# Varying a nanobody against a bacterial HEPN domain-containing protein

The target is a bacterial HEPN domain-containing protein: MTDNNKRPVETPAEWFRFADENWRVAERELTQDEPPARTICFLCQSAAEKYLKGYLIARGWTLEKTHDIIRLLELCQAHDSRFAALLPDGAVLNEYITAGRYLGDVSGETLERDDADEALRIVHSIRDMIFAPAPIANQ

The starting nanobody, numbered sequentially along its chain, is: QLQLVESGGGLVQAGGSMRLSCAASGTVSIRLMGWHRQAPGKQRELVAKIVARYPDYDDSVKGRFTISRDNTKNTVYLQMNSLKVEDTAVYYCAAAKRFYGPWDYWGQGTQVTVSS

Predicted complex (target, then binder):
Amino acid sequence: MTDNNKRPVETPAEWFRFADENWRVAERELTQDEPPARTICFLCQSAAEKYLKGYLIARGWTLEKTHDIIRLLELCQAHDSRFAALLPDGAVLNEYITAGRYLGDVSGETLERDDADEALRIVHSIRDMIFAPAPIANQ
Amino acid sequence: QLQLVESGGGLVQAGGSMRLSCAASGTVSIRLMGWHRQAPGKQRELVAKIVARYPDYDDSVKGRFTISRDNTKNTVYLQMNSLKVEDTAVYYCAAAKRFYGPWDYWGQGTQVTVSS
């Protein structure tokens, strides 16, 4: 029986599926000879946002309109203290919220392949935290 | 081009406190700042780094040292409390264009000497 009060986009599974799409595109584009590093970094921020939102919704969180990865990690930390270790990574991804939104002459800094690779490693760390089993400790 | 200028070093007695400052000037955007130190006869080692407002410390200084950053002044600080003789070293400010290194820019260093 489908919950008629929830749209497909609001379920944890839908959030994870859209996050996976962004993540897969980012990984594919990193293999190019001249990867679109700025776009990859933006997609990594978007993937992380969706993974964390899916995690929180599965635990009863009411969706907030935010792109702030640090905010989302702090909320996750209330459920699993291991998320605190990812807070510096959240600060990194937050720099990419506007990566594709600035006018072409706004950024004084070029994002490179190594920045994109770093952003993808952060997404992997977030995925591992969400989907890996918690250590056995009763609890 | 980026230039890093350290200040605040000197001589202090064990148990004392000292604050180092490092001002960055230039046109390069900096994502990572930190402090390294090199004791006589030893290799240079990371002491503390900061990404945005999130510090990370070497275990030998946790609880005693505090790194902070003022992004409006492009300045990083190292507050060193409960200093020990083994903290004696040349302290180097460092900065990087990327969040996880490599360290692209280095200051000239400032001597910190902790006497017993």
């Amino acid at each position: 029986m489908t919950d008629n009060n929830k749209r497909p986009v609001e379920t944890p599974a839908e959030w994870f599926r859209f996050a996976d799409e962004n993540w897969r595109v980012a990984e594919r584009e990193l293999t190019q000879d001249e990867p679109p590093a700025r776009t990859i970094c933006f997609l990594c921020q978007s993937a992380a946002e969706k993974y964390l939102k899916g995690y929180l919704i599965a635990r009863g969180w009411t969706l907030e309109k935010t792109h702030d990865i640090i905010r989302l990690l702090e909320l996750c930390q209330a459920h699993d203290s291991r998320f605190a270790a990812l807070l510096p990574d959240g600060a990194v991804l937050n720099e990419y919220i506007t990566a594709g939104r600035y006018l072409g002459d706004v950024s004084g800094e070029t994002l490179e392949r190594d920045d994109a690779d770093e952003a993808l490693r952060i997404v992997h760390s977030i995925r591992d935290m969400i989907f890996a089993p918690a250590p056995i400790a009763n609890q | 081009q980026l230039q890093l200028v350290e200040s605040g070093g000197g001589l202090v007695q064990a148990g004392g406190s000292m604050r180092l400052s490092c001002a960055a000037s230039g046109t390069v955007s900096i994502r990572l700042m930190g402090w390294h130190r090199q004791a006589p006869g030893k290799q240079r080692e990371l002491v503390a780094k900061i990404v945005a407002r999130y510090p990370d410390y070497d275990d030998s200084v946790k609880g005693r040292f505090t790194i902070s950053r003022d992004n409006t002044k492009n300045t990083v600080y190292l507050q060193m409390n409960s200093l020990k003789v083994e903290d004696t070293a040349v302290y180097y400010c460092a900065a990087a264009k990327r969040f996880y290194g490599p360290w692209d820019y280095w200051g000239q260093g400032t001597q910190v000497t902790v006497s017993s």

All structures and outcomes here are computed predictions, not laboratory measurements.

## 1. Ala52→Met and Tyr54→Lys

In the binder's CDR2 loop, Ala52 grazes the target's Ala91, while Tyr54 rests against Ile70, Leu87, Pro88 and Ala91. If methionine and lysine replace them, the predicted verdict is weaker binding. No reliable pose emerges. Lysine's charge probably suits that nonpolar patch poorly, but either replacement could be responsible.

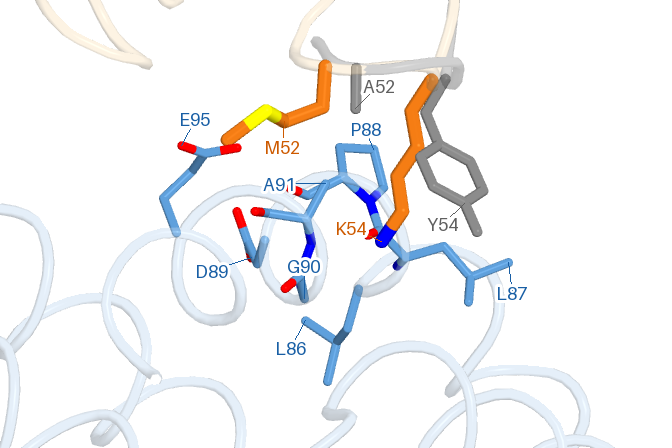
Ala52→Met and Tyr54→Lys, overlaid on the earlier pose, with old side chains gray, new ones orange and target residues, including Leu87, Pro88 and Ala91, blue. These views use one predicted model apiece and draw its polar contacts as dashes; the discussion ignores those that don't recur across predictions.

## 2. Arg98→His

Arg98, in the binder's CDR3, lies against the target's Asp114 and forms a salt bridge with it. The histidine form is predicted to perform worse than the working design, still the starting sequence. Its placement is uncertain, but histidine, shorter and mostly neutral, would likely lose that bridge.

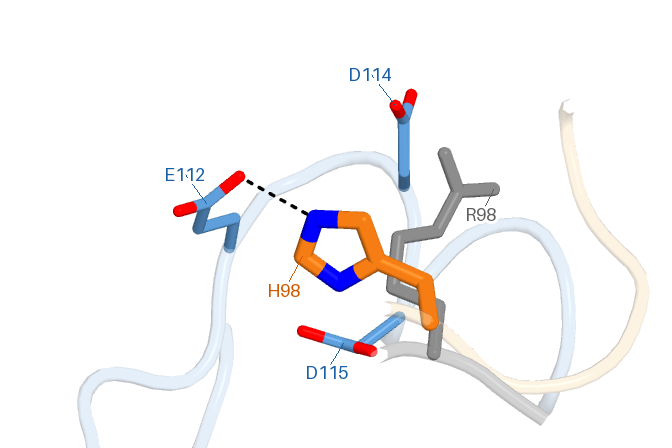
Arg98→His beside target residues Glu112, Asp114 and Asp115.

## 3. Tyr100→Asn

CDR3's Tyr100 hydrogen-bonds to the target's Asp89, touches Val92 and Glu118, and makes a backbone hydrogen bond to Glu118. Versus the working design, the asparagine mutant is expected to bind worse. Its contacts are unresolved, though a small polar amide may be a poor substitute for the ring's packing surface.

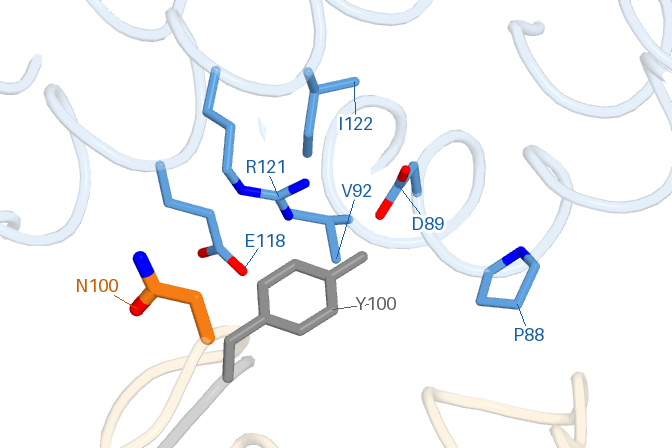
Tyr100→Asn with target residues Asp89, Val92 and Glu118.

## 4. Tyr100→Val

Valine now replaces the same tyrosine, removing the side chain that reaches the target's Asp89 and Val92. In simulations, this mutant binds about as favorably as the working design, which stays unchanged.

Val100 sits against the target's Asp114, Asp115 and Glu118. The binder's Arg98 trades its packing against Asp114 for contact with Glu109 and a salt bridge to Glu112. This rearrangement may offset the missing ring.

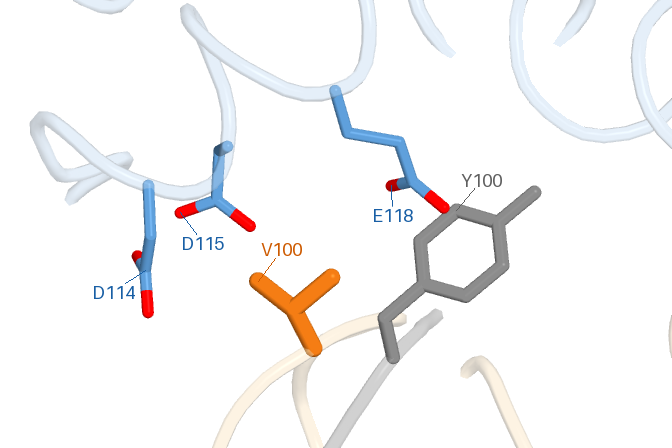
Tyr100→Val near target residues Asp114, Asp115 and Glu118, with the old binder overlaid on the new pose.

## 5. Arg53→Phe

Arg53, in CDR2, forms a salt bridge with the target's Glu74. With phenylalanine in its place, the binder's predicted affinity falls. There is no dependable structure to inspect, but an uncharged ring cannot form that bridge, which plausibly explains the loss.

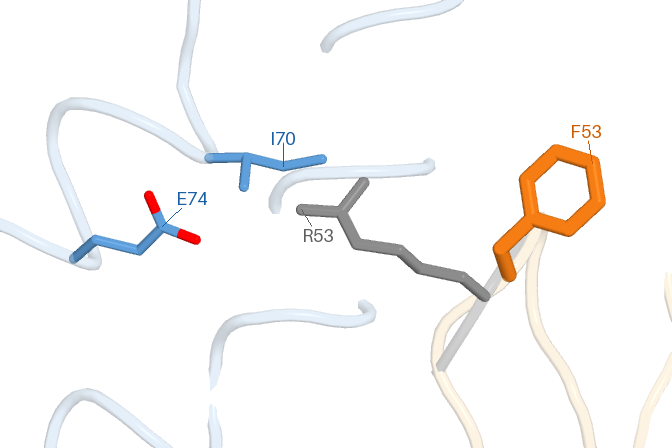
Arg53→Phe beside target residues Ile70 and Glu74.

## 6. Tyr100→Lys

The binder's Tyr100 contacts two acidic target residues, Asp89 and Glu118, along with Val92. If lysine is introduced here, the computed result is impaired binding. The mutant has no convincing pose. Opposite charge alone is apparently insufficient, perhaps because a flexible lysine packs less well than tyrosine or valine.

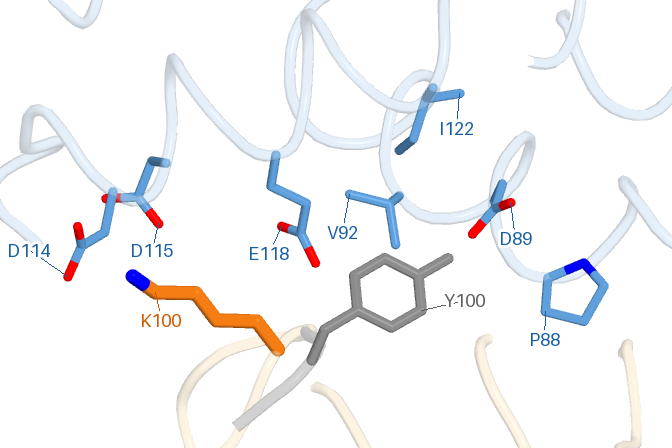
Tyr100→Lys among target residues including Asp89, Val92 and Glu118.

## 7. Phe99→Arg

Phe99, in CDR3, leans on the target's Val92 and Glu95. The arginine form is predicted to perform far better than the working design, and takes over that role.

Arg99 lies along the target's Pro88 and Val92, forms a salt bridge with Asp89 and makes a backbone hydrogen bond to Glu118. Arginine probably fits because its hydrocarbon stem covers nonpolar surface while its charged tip reaches an acid.

Elsewhere, the binder's Arg31 gains packing against Val92, a hydrogen bond to Tyr96 and a salt bridge to Glu118. Its Tyr54 loses contact with Ala91, and its Tyr100 gives up Val92 and the backbone bond to Glu118.

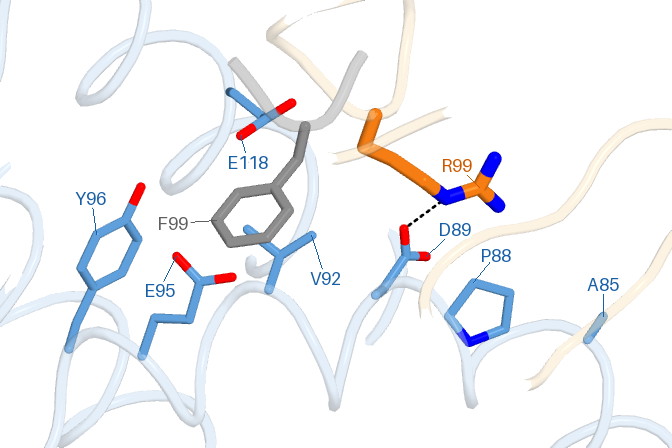
Phe99→Arg with target residues Pro88, Asp89, Val92, Glu95 and Glu118.

## 8. Arg31→Ile and Tyr100→Arg

CDR1's Arg31 now forms salt bridges with the target's Glu95, Asp115 and Glu118, touches Val92 and hydrogen-bonds to Tyr96. The binder's Tyr100 hydrogen-bonds to Asp89 and rests against Arg121. Versus the working design, the double mutant is modelled to bind far worse.

No trustworthy pose separates the two effects. Losing Arg31's bridges could hurt, as could placing a positive charge beside the target's Arg121.

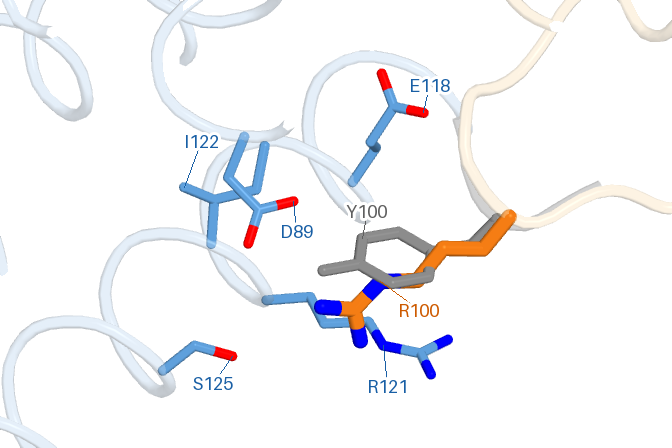
Tyr100→Arg, overlaid on the earlier pose, near target residues Asp89, Glu118 and Arg121.

## 9. Arg99→Asn

The binder's Arg99 spans the target's Pro88 and Val92, pairs with Asp89 and has a backbone bond to Glu118. In simulations, the asparagine mutant binds far less favorably than the working design. It cannot be placed reliably, but a short, neutral side chain would likely sacrifice both the packing and the salt bridge.

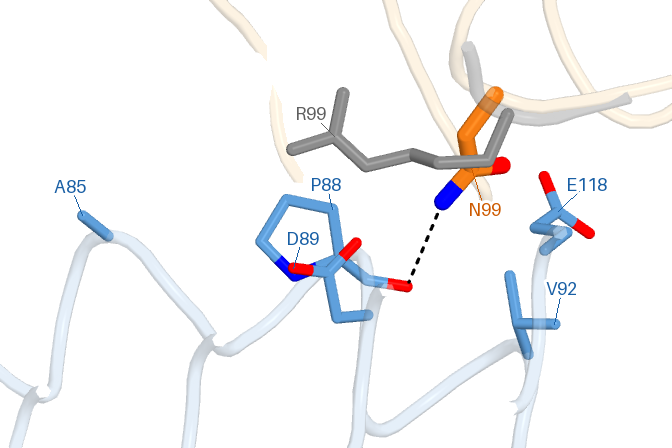
Arg99→Asn beside target residues Pro88, Asp89, Val92 and Glu118.

## 10. Tyr54→Phe

CDR2's Tyr54 sits on the target's Ile70, Leu87 and Pro88. Phenylalanine removes only its hydroxyl, and the binder's predicted affinity rises. This mutant becomes the working design, carrying Phe54 alongside Arg99.

Phe54 keeps those contacts and also reaches the target's Ala91. The patch is nonpolar, so the gain may come from no longer pressing a polar hydroxyl against it.

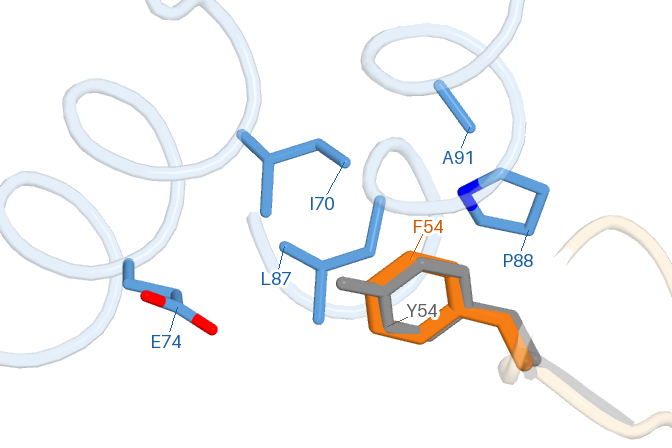
Tyr54→Phe with target residues Ile70, Leu87, Pro88 and Ala91.

## 11. Phe54→Gln

The binder's Phe54 now covers the target's Ile70, Leu87, Pro88 and Ala91. If glutamine is introduced, the predicted verdict is a large loss of binding. No clear pose results, but a flexible polar side chain probably makes a poor cover for this hydrophobic surface, echoing the lysine in mutant 1.

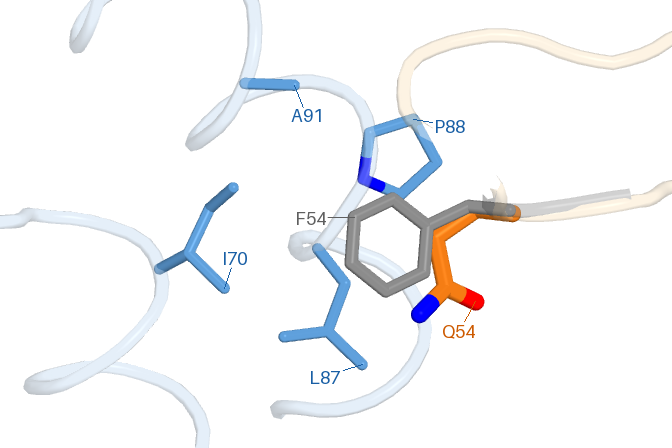
Phe54→Gln, overlaid on the earlier pose, with target residues Ile70, Leu87, Pro88 and Ala91.

## 12. Arg31→Ile and Ala52→Asp

The binder's Arg31 touches the target's Val92 and Glu95, bridges to Glu95, Asp115 and Glu118, and hydrogen-bonds to Tyr96. Its Ala52 only brushes Ala91. The doubly replaced form is predicted to perform better than the working design, and both replacements are carried forward.

Ile31 keeps the packing against Val92 and Glu95 without the polar bonds, while Asp52 just skims the target's Ile70 and Ala91. These contacts do not explain the gain, and neither replacement can take sole credit. The result does cast suspicion on Arg100 in mutant 8, although the surrounding sequence differs.

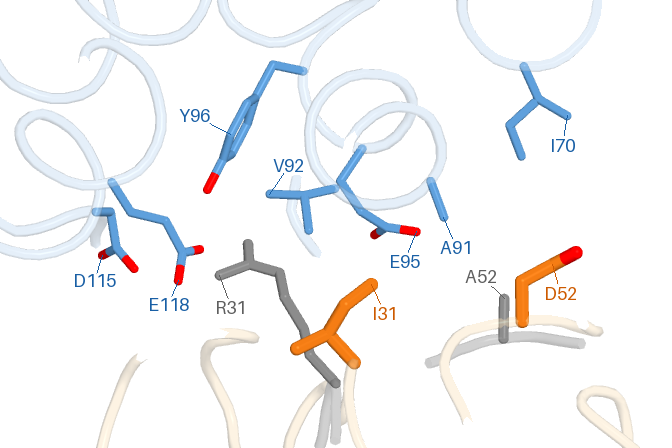
Arg31→Ile and Ala52→Asp with target residues including Ile70, Ala91, Val92 and Glu95.

## 13. Arg99→Asn

In the updated binder, Arg99 lies against the target's Pro88, Asp89 and Val92, retaining its salt bridge to Asp89 and backbone bond to Glu118. Versus this working design, the asparagine mutant is expected to bind worse.

Asn99 keeps only the backbone hydrogen bond, which suggests that arginine's advantage lies in its length and charge. The penalty is smaller than in mutant 9, perhaps because the rest of the interface now holds together better.

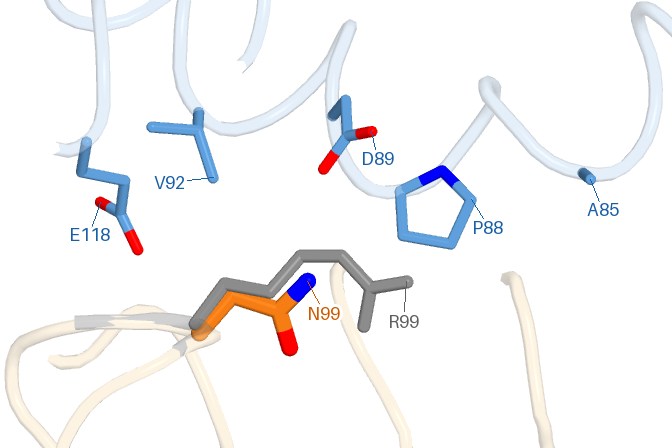
Arg99→Asn with target residues Pro88, Asp89, Val92 and Glu118.

## 14. Arg98→Lys and Arg99→Lys

The binder's Arg98 now bridges to the target's Glu112 and Asp115 and contacts Asp114, Asp115 and Glu118. Its neighbor Arg99 engages Pro88, Asp89, Val92 and Glu118. In simulations, the double lysine mutant binds far less favorably than the working design.

Lys98 makes only a salt bridge to Asp114. Lys99 retains Pro88, Val92 and the Asp89 bridge but loses the backbone bond to Glu118. The binder's Ser29 also loses its backbone bond to Glu109, and its Tyr100 stops packing against Asp89 and Arg121. Since charge is conserved, arginine's reach and broad, flat tip probably matter at one or both positions.

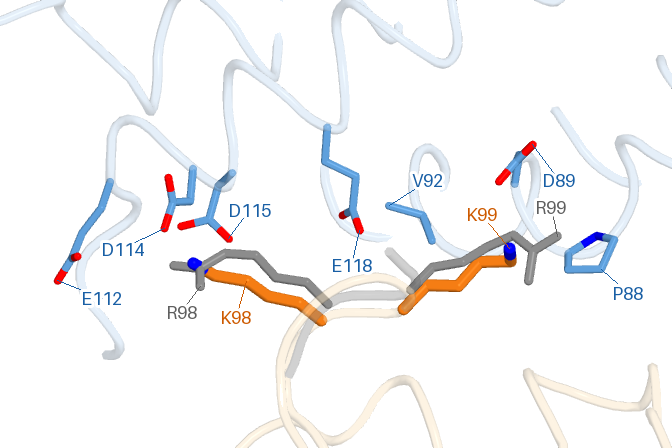
Arg98→Lys and Arg99→Lys with target residues including Asp89, Glu112, Asp114, Asp115 and Glu118.

## 15. Arg53→Lys and Tyr100→Arg

The binder's Arg53 pairs with the target's Glu74. Its Tyr100 touches Asp89, Glu118 and Arg121, with a hydrogen bond to Asp89 and a backbone bond to Glu118. With both replaced, predicted affinity falls sharply, and the working design stands.

The pose is uncertain. Lysine may reach Glu74 less well, or the target's Arg121 may repel Arg100, but neither replacement is tested alone.

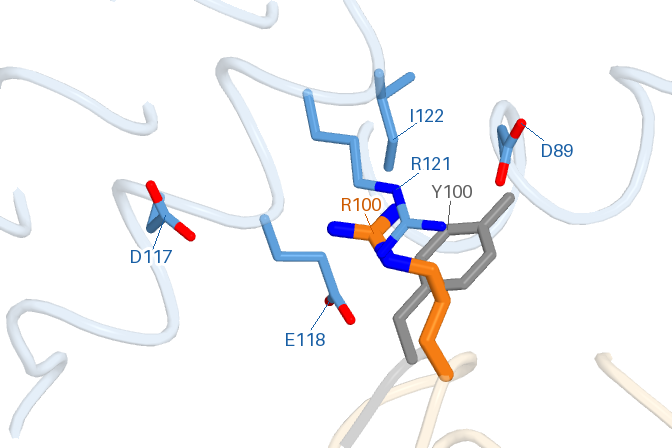
Tyr100→Arg, overlaid on the earlier pose, beside target residues Asp89, Glu118 and Arg121.

## What this target wants from a binder

The best design is mutant 12, which carries Arg31→Ile, Ala52→Asp, Tyr54→Phe and Phe99→Arg and is predicted to bind far better than the start. Its sequence is: QLQLVESGGGLVQAGGSMRLSCAASGTVSIILMGWHRQAPGKQRELVAKIVDRFPDYDDSVKGRFTISRDNTKNTVYLQMNSLKVEDTAVYYCAAAKRRYGPWDYWGQGTQVTVSS

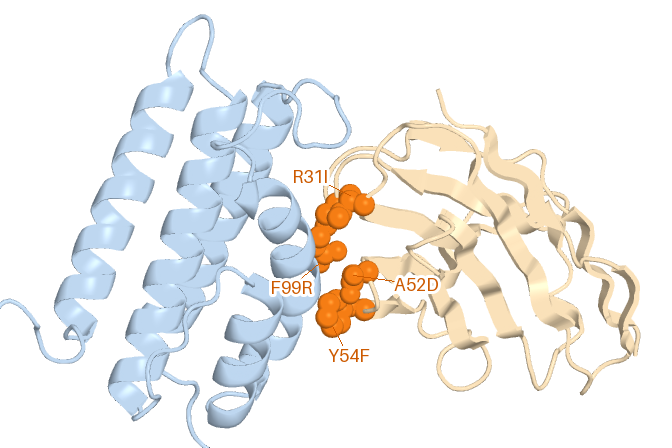
The final complex, with the target pale blue, the binder pale orange and side chains that differ from the start as orange spheres.

The predictions favor arginines placed against the target's acidic residues. The clearest case is binder position 99, where arginine combines a salt bridge to Asp89 with packing across Pro88 and Val92. The binder's Arg98 engages the acidic stretch from Glu112 to Glu118, and its Arg53 pairs with Glu74.

They also favor a nonpolar ring at binder position 54, over the target's Ile70, Leu87 and Pro88, with phenylalanine ahead of tyrosine. At position 100, tyrosine supplies packing and hydrogen bonds, though valine does about as well in the starting sequence. The binder's Ile31, against Val92 and Glu95, is supported only in combination with Asp52. Its Ser29 and Val51 contact Glu109 and Pro88 respectively, but neither is varied.

The predictions argue against flexible polar side chains at 54, asparagine or positive charge at 100, and uncharged replacements at 53, 98 or 99. Even lysines at 98 and 99 together fare poorly, so side-chain shape appears to matter alongside charge.